# Editing a minibinder against a MarR family regulator

The target is a MarR family transcriptional regulator from Alphaproteobacteria, possibly one domain of it: MQPSDASNSPEQESQNTPVLSLDQFLPYQLNFLAEEVSRSFSRIYADQFGISIPEWRVVAILGQSGTVTAKAIGLRSTMHKTKVSRAITALEDRGFVARQANSQDLRESFIELTESGKAMYRELVPQALGFNALLKSTLTENEQTVLETAFKRLHKASETFRTK

The starting binder has 73 residues in three helices: GLSKRERRIIERAFEALVDYYTELQKAKNDAEARKAIDDAKKKTEEYDKEEDNPLYDNILRFFDDQEKQLFGD

Here is the predicted structure of the unmutated complex.
């Protein structure tokens, strides 16, 4: 008879109570790792230019895409619109970005890197690429291949749930 | 958390990678791009001789892959 054994001790029952182990919960694991990696890299641009993680993300998107709207930055960065707005303002105050008139939508300006912002981006790019290569180099060749495949599969799966 | 040895190895690896991308960004032709790879590989090999570590082997493989990507058929 096995049912009676489970009710003998509050500590045994609490030890057997199911909980969500965050260390085994993939959404938590991915977010935690992403934050750790972002924080490690942030030391580079924070020490050299005094910009924050959200500000770097804005600079990186503008450097890759050129002139875009704040809405586009939000979508590309997956940051809350308030955080995007604060980052753009801080960068503008330092002369790294500027706003341009948007004749297609007067409520929303185009955002672009200034010449000073482009110079900062050019100086940071080799360091970003170096950090990325360093990070990947902690993995074996097989681990890198598996990771790339896994990211593609997880991304595709997550899109299915988002569209529903 | 990291030991002094671990920090030195990581810092040297990062230095070699950043120097490579910095010189690659400046390169105006294939000869200068090849030099950027060759210099980075030589620096990494020197670090590996001083302190053998699998990180340096992986970085040398990364540079071999870069060479194939940039100049391989």
């Amino acid at each position: 008879m096995q049912p009676s054994d489970a009710s003998n001790s509050p500590e045994q029952e609490s030890q057997n109570t199911p909980v969500l182990s965050l260390d085994q919960f993939l959404p938590y694991q991915l977010n935690f790792l992403a934050e750790e990696v972002s924080r490690s890299f942030s030391r580079i641009y924070a020490d050299q230019f005094g910009i924050s993680i959200p500000e770097w993300r804005v600079v990186a998107i503008l450097g890759q895409s050129g002139t875009v709207t704040a809405k586009a930055i939000g979508l590309r960065s997956t940051m809350h619109k308030t955080k995007v707005s604060r980052a753009i303002t801080a960068l503008e105050d330092r002369g790294f970005v500027a706003r341009q008139a948007n004749s297609q939508d007067l409520r929303e300006s185009f955002i672009e890197l200034t010449e000073s912002g482009k110079a900062m981006y050019r100086e940071l790019v080799p360091q970003a690429l170096g950090f990325n290569a360093l990070l990947k180099s902690t993995l074996t060749e097989n681990e890198q291949t598996v990771l790339e495949t896994a990211f593609k599969r997880l991304h595709k799966a997550s899109e299915t749930f988002r569209t529903k | 958390g990291l030991s002094k040895r671990e920090r030195r190895i990581i810092e040297r690896a990062f230095e070699a990678l950043v120097d490579y991308y910095t010189e690659l960004q400046k390169a105006k032709n294939d000869a200068e791009a090849r030099k950027a790879i060759d210099d980075a590989k030589k620096k990494t090999e020197e670090y590996d001789k001083e302190e053998d570590n699998p990180l340096y082997d992986n970085i040398l493989r990364f540079f071999d892959d870069q060479e194939k990507q940039l100049f391989g058929d």

The site is mainly a helical stretch of the target running from Arg122 to Glu141, together with Ile44. The binder meets it with helix 1 (Phe14, Leu17, Val18, Tyr21, Gln25) and helix 3 (Leu55, Asn58, Phe62). Every edit is in the binder, while Ile44 and all residues numbered above 100 belong to the target.

All structures and binding changes here are computed predictions, not observations. Each variant is compared with the baseline, the best design so far, and its edits carry forward only if it replaces that baseline.

## Gln25 and the helix 3 face

The first variant is Gln25Arg+Leu55Thr. Gln25 hydrogen-bonds to the backbone of Arg122 and rests on Pro126, while Leu55 covers Leu134, Ser137 and Thr138. Predicted binding is sharply reduced, and no reliable bound arrangement emerges. Arginine may be too long for that hydrogen bond, and threonine too small to replace leucine.

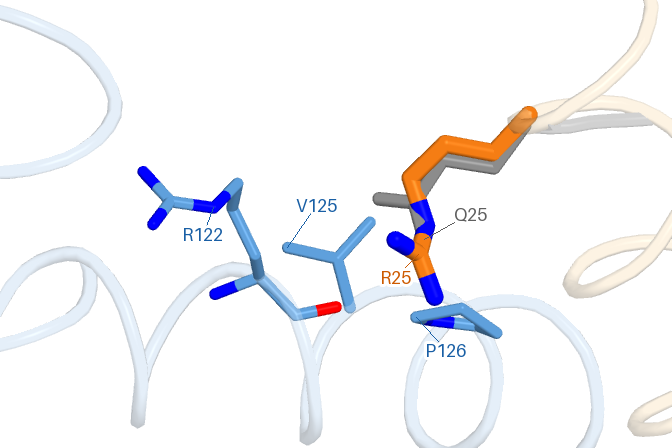
Gln25Arg laid onto the baseline pose near Arg122, Val125 and Pro126, with the old side chain gray, the new one orange and target residues blue. These views use one predicted model apiece and draw its polar contacts as dashes; some don't hold up in repeat predictions, and the text doesn't count them.

In Asp30Glu+Asn53Asp+Phe62His, only Phe62 starts with a lasting contact, against Ala133. The variant is predicted to stabilize the complex and becomes the baseline. His62 still lies on Ala133, and the other two stay clear of the target. A more polar ring may suit this edge, but the contacts do not explain the gain.

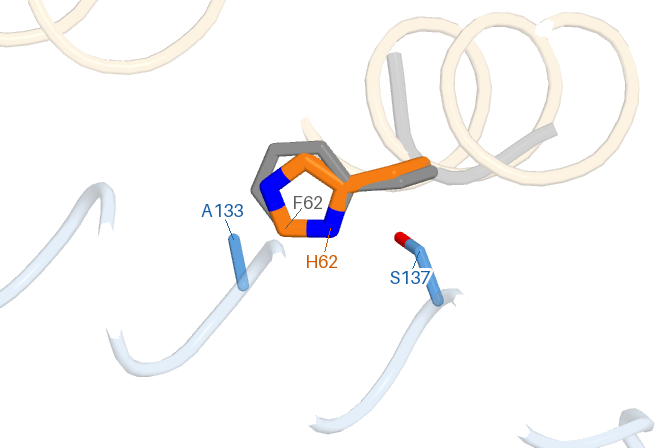
Phe62His beside Ala133 and Ser137.

Gln25His+Asn58Gln+Arg61Glu alters both backbone hydrogen bonds, from Gln25 to Arg122 and from Asn58 to Ser137, and replaces an arginine lying against Glu141. Predicted binding is greatly reduced. His25 leaves the target, and Gln58 touches Ser137 without the hydrogen bond. Glu61 puts negative charge beside Glu141, which probably adds repulsion. A new contact between binder Ile59 and Ser137 does not compensate.

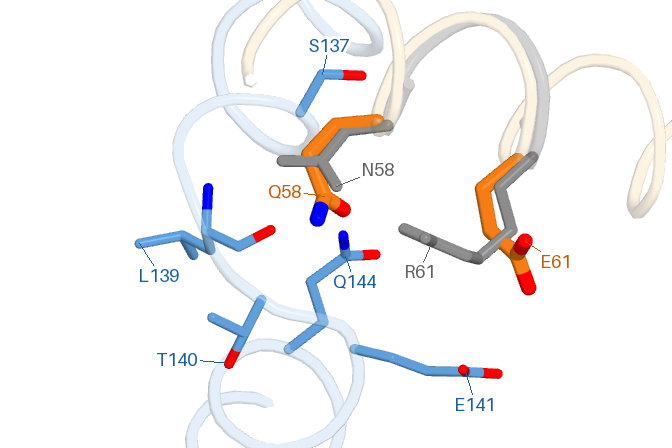
Asn58Gln+Arg61Glu near Ser137, Leu139 and Glu141.

## Along helix 1

Tyr21Leu+Gln25Lys replaces the ring spanning Pro126, Leu129 and Gly130, along with the amide bonded to Arg122. The pair is predicted to destabilize the complex severely, leaving its geometry uncertain. Glycine has no side chain, so Gly130 exposes a flat patch that a ring probably covers better than leucine.

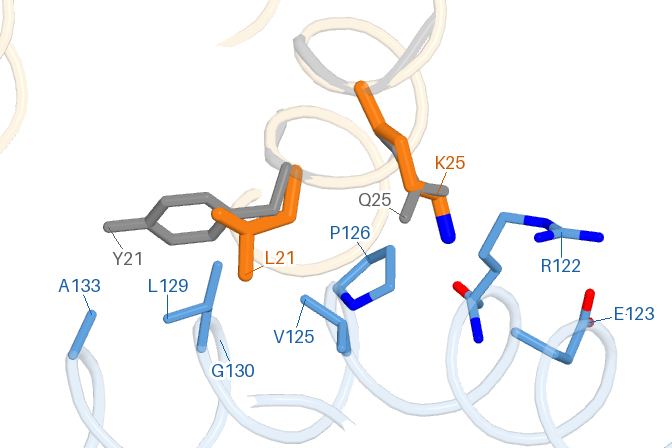
Tyr21Leu+Gln25Lys on the baseline pose, near Arg122, Pro126, Leu129 and Gly130.

Leu17Asp+Tyr21Ile changes two neighbors over Gly130, of which Leu17 also reaches Ala133 and Leu134. Predicted binding is again much reduced, with no dependable placement. Burying aspartate against nonpolar residues is likely costly, and isoleucine lacks tyrosine's broad face.

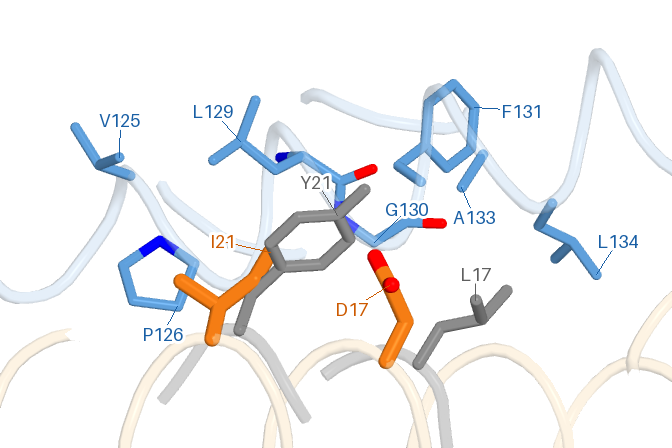
Leu17Asp+Tyr21Ile on the baseline pose, near Pro126, Gly130, Ala133 and Leu134.

## Beside Ser137 and Glu141

Ile59Val+Arg61Lys edits helix 3, where Ile59 grazes Ser137 and Arg61 lies against Glu141. Predicted binding is improved, and both edits join the baseline. Val59 remains marginal, while Lys61 keeps its contact and adds a salt bridge to Glu141. That charge pair is the likeliest explanation, although neither edit is tested alone.

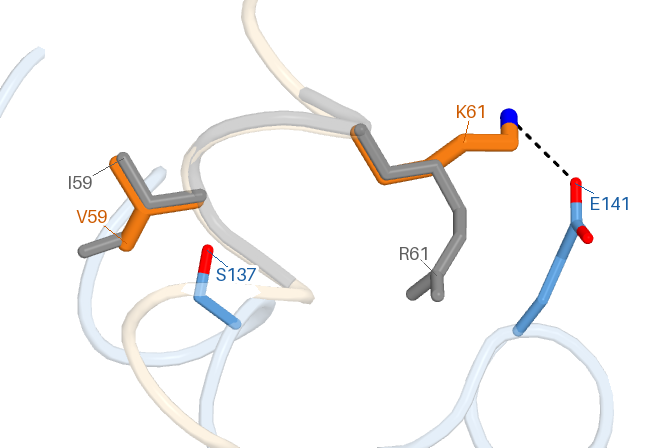
Ile59Val+Arg61Lys beside Ser137 and Glu141.

## Around Leu134 and the outer surface

Ile10Trp+Leu17Ile enlarges a residue that only brushes Leu134 and reshapes the one on Gly130, Ala133 and Leu134. It is predicted to destabilize the complex considerably. Trp10 now sits against Leu134 and Ile17 keeps leucine's partners, so lost contacts are not the explanation. Tryptophan's bulk, or isoleucine's branching next to the backbone, may strain the fit.

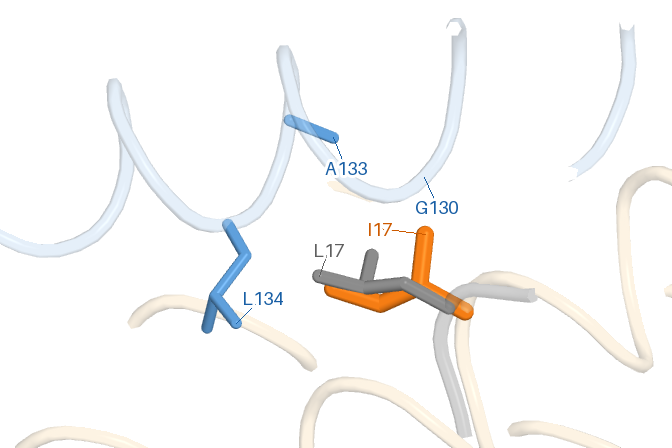
Leu17Ile against Gly130, Ala133 and Leu134.

Next is Phe14Trp+Thr22Met+Lys61His. Phe14 nestles among Ile44, Gly130, Phe131 and Leu134, Thr22 skims Pro126, and Lys61 pairs with Glu141. The result is a large reduction in predicted binding. Trp14 adds Gln127 to its partners and Met22 settles on Pro126, but His61 hardly reaches Glu141. The lost salt bridge or crowding at position 14 may outweigh the added contact.

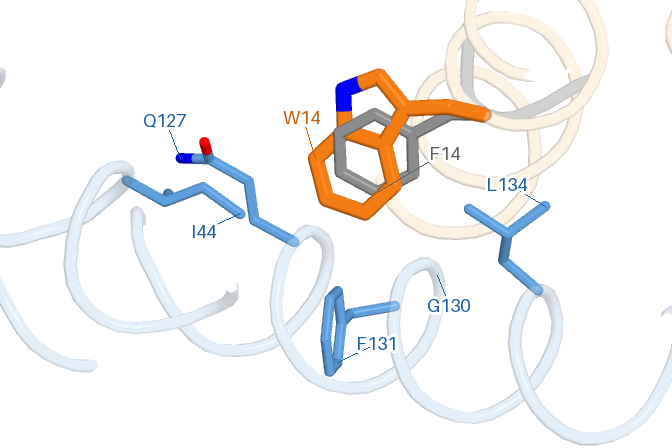
Phe14Trp among Ile44, Gln127, Gly130, Phe131 and Leu134.

Gly1Ser+Asp52Pro+Gln69Glu involves two loop residues and one in helix 3, none in steady contact with the target. Predicted binding is improved, making this the baseline. The new residues also stay off the target. Proline might stiffen the loop before helix 3, but the interface offers no explanation.

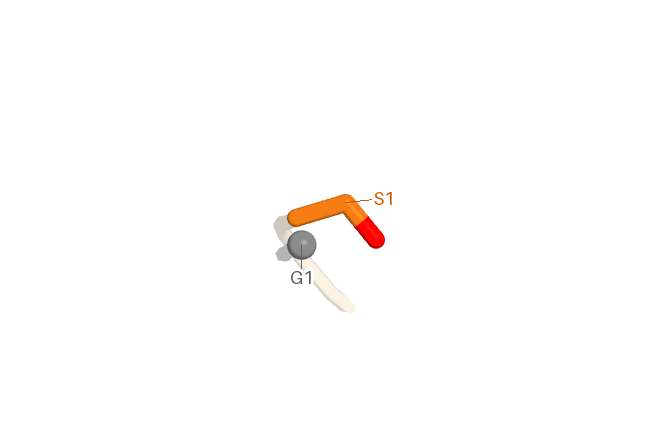
Gly1Ser, with no target residue close enough to draw.

## The patch around Gly130

Phe14Met+Leu17Ala+Val18Lys replaces the ring by Ile44 and Phe131, the leucine on Ala133 and Leu134, and the valine on Gln127. Together they are predicted to destabilize the complex heavily, and the binder's position is unresolved. Removing so much nonpolar surface while adding a charge probably undermines the central packing.

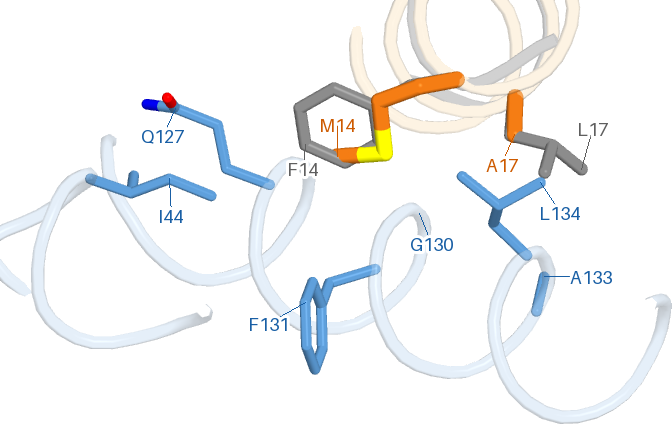
Phe14Met+Leu17Ala near Ile44, Gly130, Phe131, Ala133 and Leu134.

With Phe14Ile+Val59Ser, the ring against Ile44, Gly130, Phe131 and Leu134 changes alongside a valine at the fringe of Ser137. Predicted binding is far reduced, and no convincing complex forms. Isoleucine may not fill the ring's space, and serine could loosen the binder's own packing.

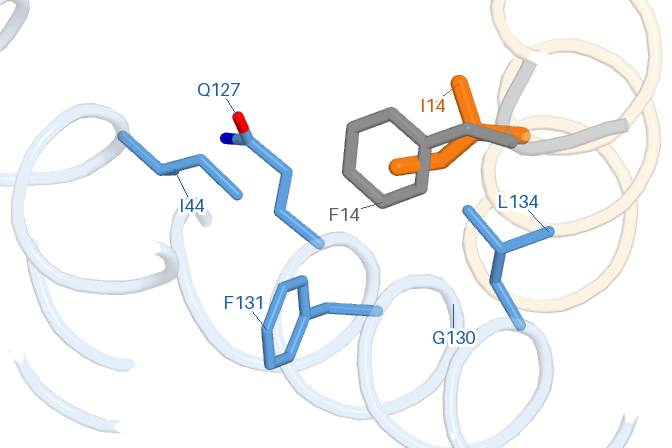
Phe14Ile near Ile44, Gly130, Phe131 and Leu134.

Leu17Val+Gln25Ile shortens the residue on Gly130, Ala133 and Leu134 and removes the amide bonded to Arg122. A steep reduction in predicted binding follows. Val17 reaches only Gly130, Ile25 touches Pro126 but cannot form the hydrogen bond, and binder Leu55 loses Thr138. The interface appears to loosen on both helices.

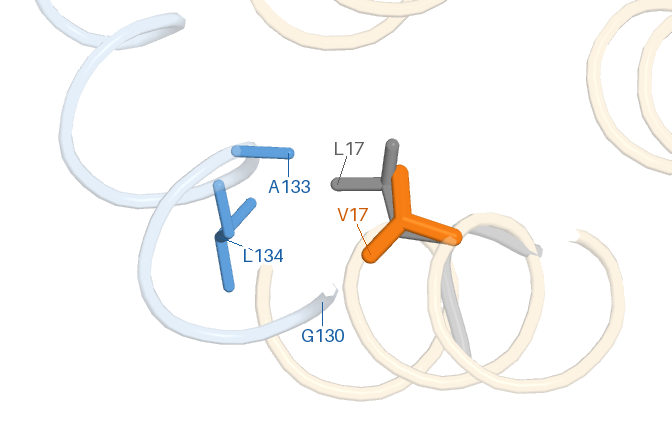
Leu17Val near Gly130, Ala133 and Leu134.

## The periphery and the Ser137 edge

Glu11Asp+Asp48Gln changes residues in helices 1 and 2 that have no persistent target partner. It is predicted to stabilize the complex, and both edits are carried forward. Neither gains a contact. The binder loses one negative charge, but the cause of the improvement is unclear.

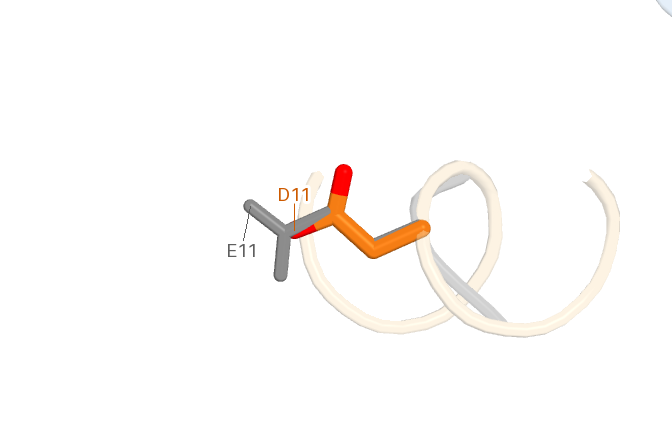
Glu11Asp, with no target residue near enough to show.

Gln25Trp+Asn58His+His62Leu edits the hydrogen-bond donors to Arg122 and Ser137, plus the ring on Ala133. Predicted binding is strongly reduced. His58 preserves the bond to Ser137 and Leu62 still meets Ala133, whereas Trp25 trades Arg122 and Pro126 for Val125. Position 25 is therefore the leading suspect.

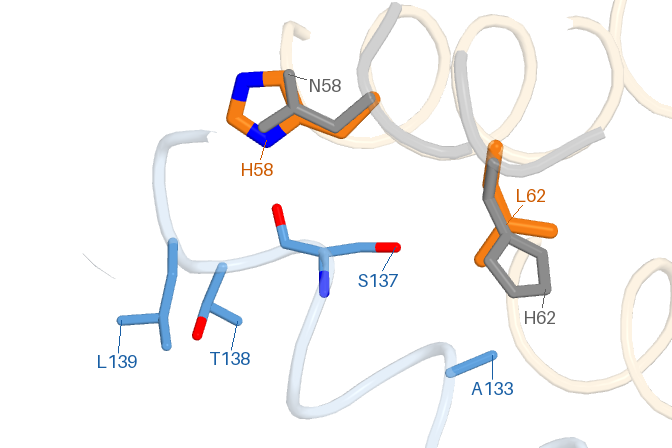
Asn58His+His62Leu near Ala133, Ser137 and Thr138.

## The two leucines and the Arg122 end

Leu17Ala+Gln25Glu+Leu55Lys replaces both leucines flanking Leu134 and the glutamine bonded to Arg122. The variant is predicted to destabilize the complex substantially. Ala17 retains only Gly130, Lys55 loses steady contact, and Glu25 just brushes Arg122 and Pro126. Packing is thinner, and charged glutamate, despite its similar shape, cannot donate a hydrogen bond to a backbone carbonyl.

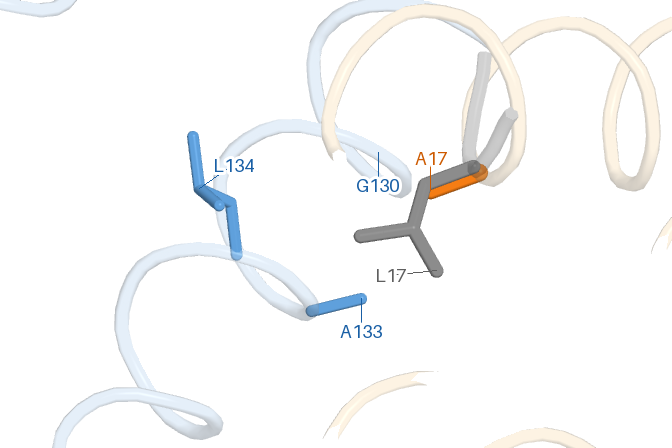
Leu17Ala near Gly130, Ala133 and Leu134.

Leu17Arg+Leu55Pro changes the same leucines, which together cover Gly130, Ala133, Leu134, Ser137 and Thr138. Predicted binding is drastically reduced, with no trustworthy docking. Arginine would bring a long, charged chain into a nonpolar patch, and proline may distort helix 3.

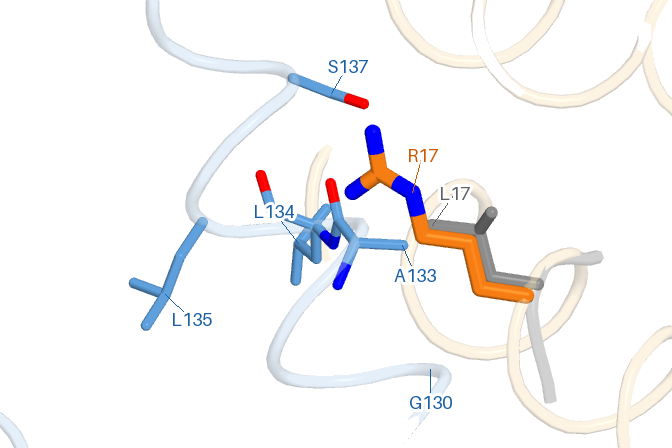
Leu17Arg on the baseline pose, near Gly130, Ala133 and Leu134.

Ala13Leu+Gln25Arg enlarges an alanine just within reach of Leu134 and replaces the glutamine on Arg122 and Pro126. This is predicted to destabilize the complex greatly, and the bound arrangement is uncertain. Leucine may crowd the interface, while arginine again probably fits poorly in glutamine's place.

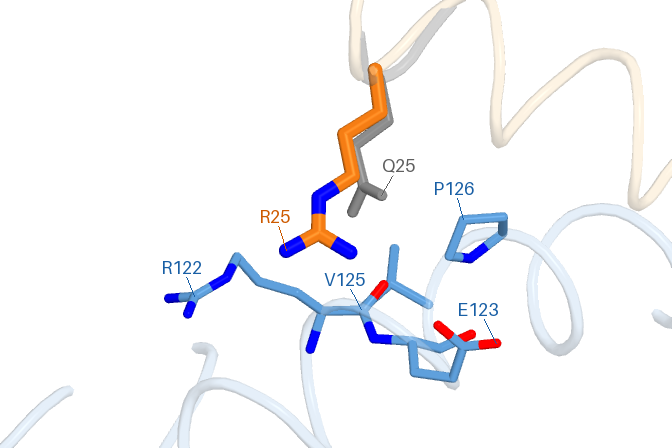
Gln25Arg on the baseline pose, near Arg122, Val125 and Pro126.

## What the target wants

The best design is the baseline reached with Glu11Asp+Asp48Gln: SLSKRERRIIDRAFEALVDYYTELQKAKNEAEARKAIDDAKKKTEEYQKEEPDPLYDNVLKHFDDQEKELFGD

It carries Gly1Ser+Glu11Asp+Asp30Glu+Asp48Gln+Asp52Pro+Asn53Asp+Ile59Val+Arg61Lys+Phe62His+Gln69Glu. Its predicted binding is greatly improved over the start, and its interface is modelled with confidence.

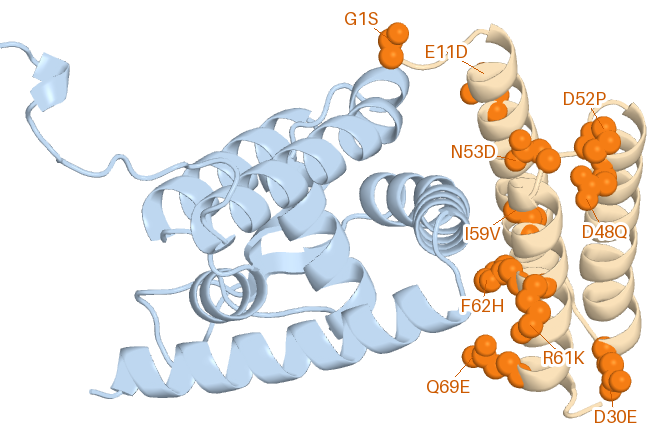
The final complex, with the target pale blue, the binder pale orange and side chains that differ from the start as orange spheres.

The predictions favor keeping the binder's nonpolar center: Phe14 against Ile44 and Phe131, Leu17 and Leu55 around Leu134, Val18 on Gln127, and Tyr21's ring across Pro126 and Gly130. At the edges, they favor Gln25 and Asn58 donating hydrogen bonds to the backbones of Arg122 and Ser137, a positive Lys61 opposite Glu141, and His62 on Ala133.

They disfavor shrinking, enlarging or charging the central side chains, replacing Gln25, and placing an acid near Glu141. Extra contact alone is no guarantee of improvement, and the predicted gains come from edits at the rim or away from the target. Because every variant combines edits, these preferences for individual positions remain inferences.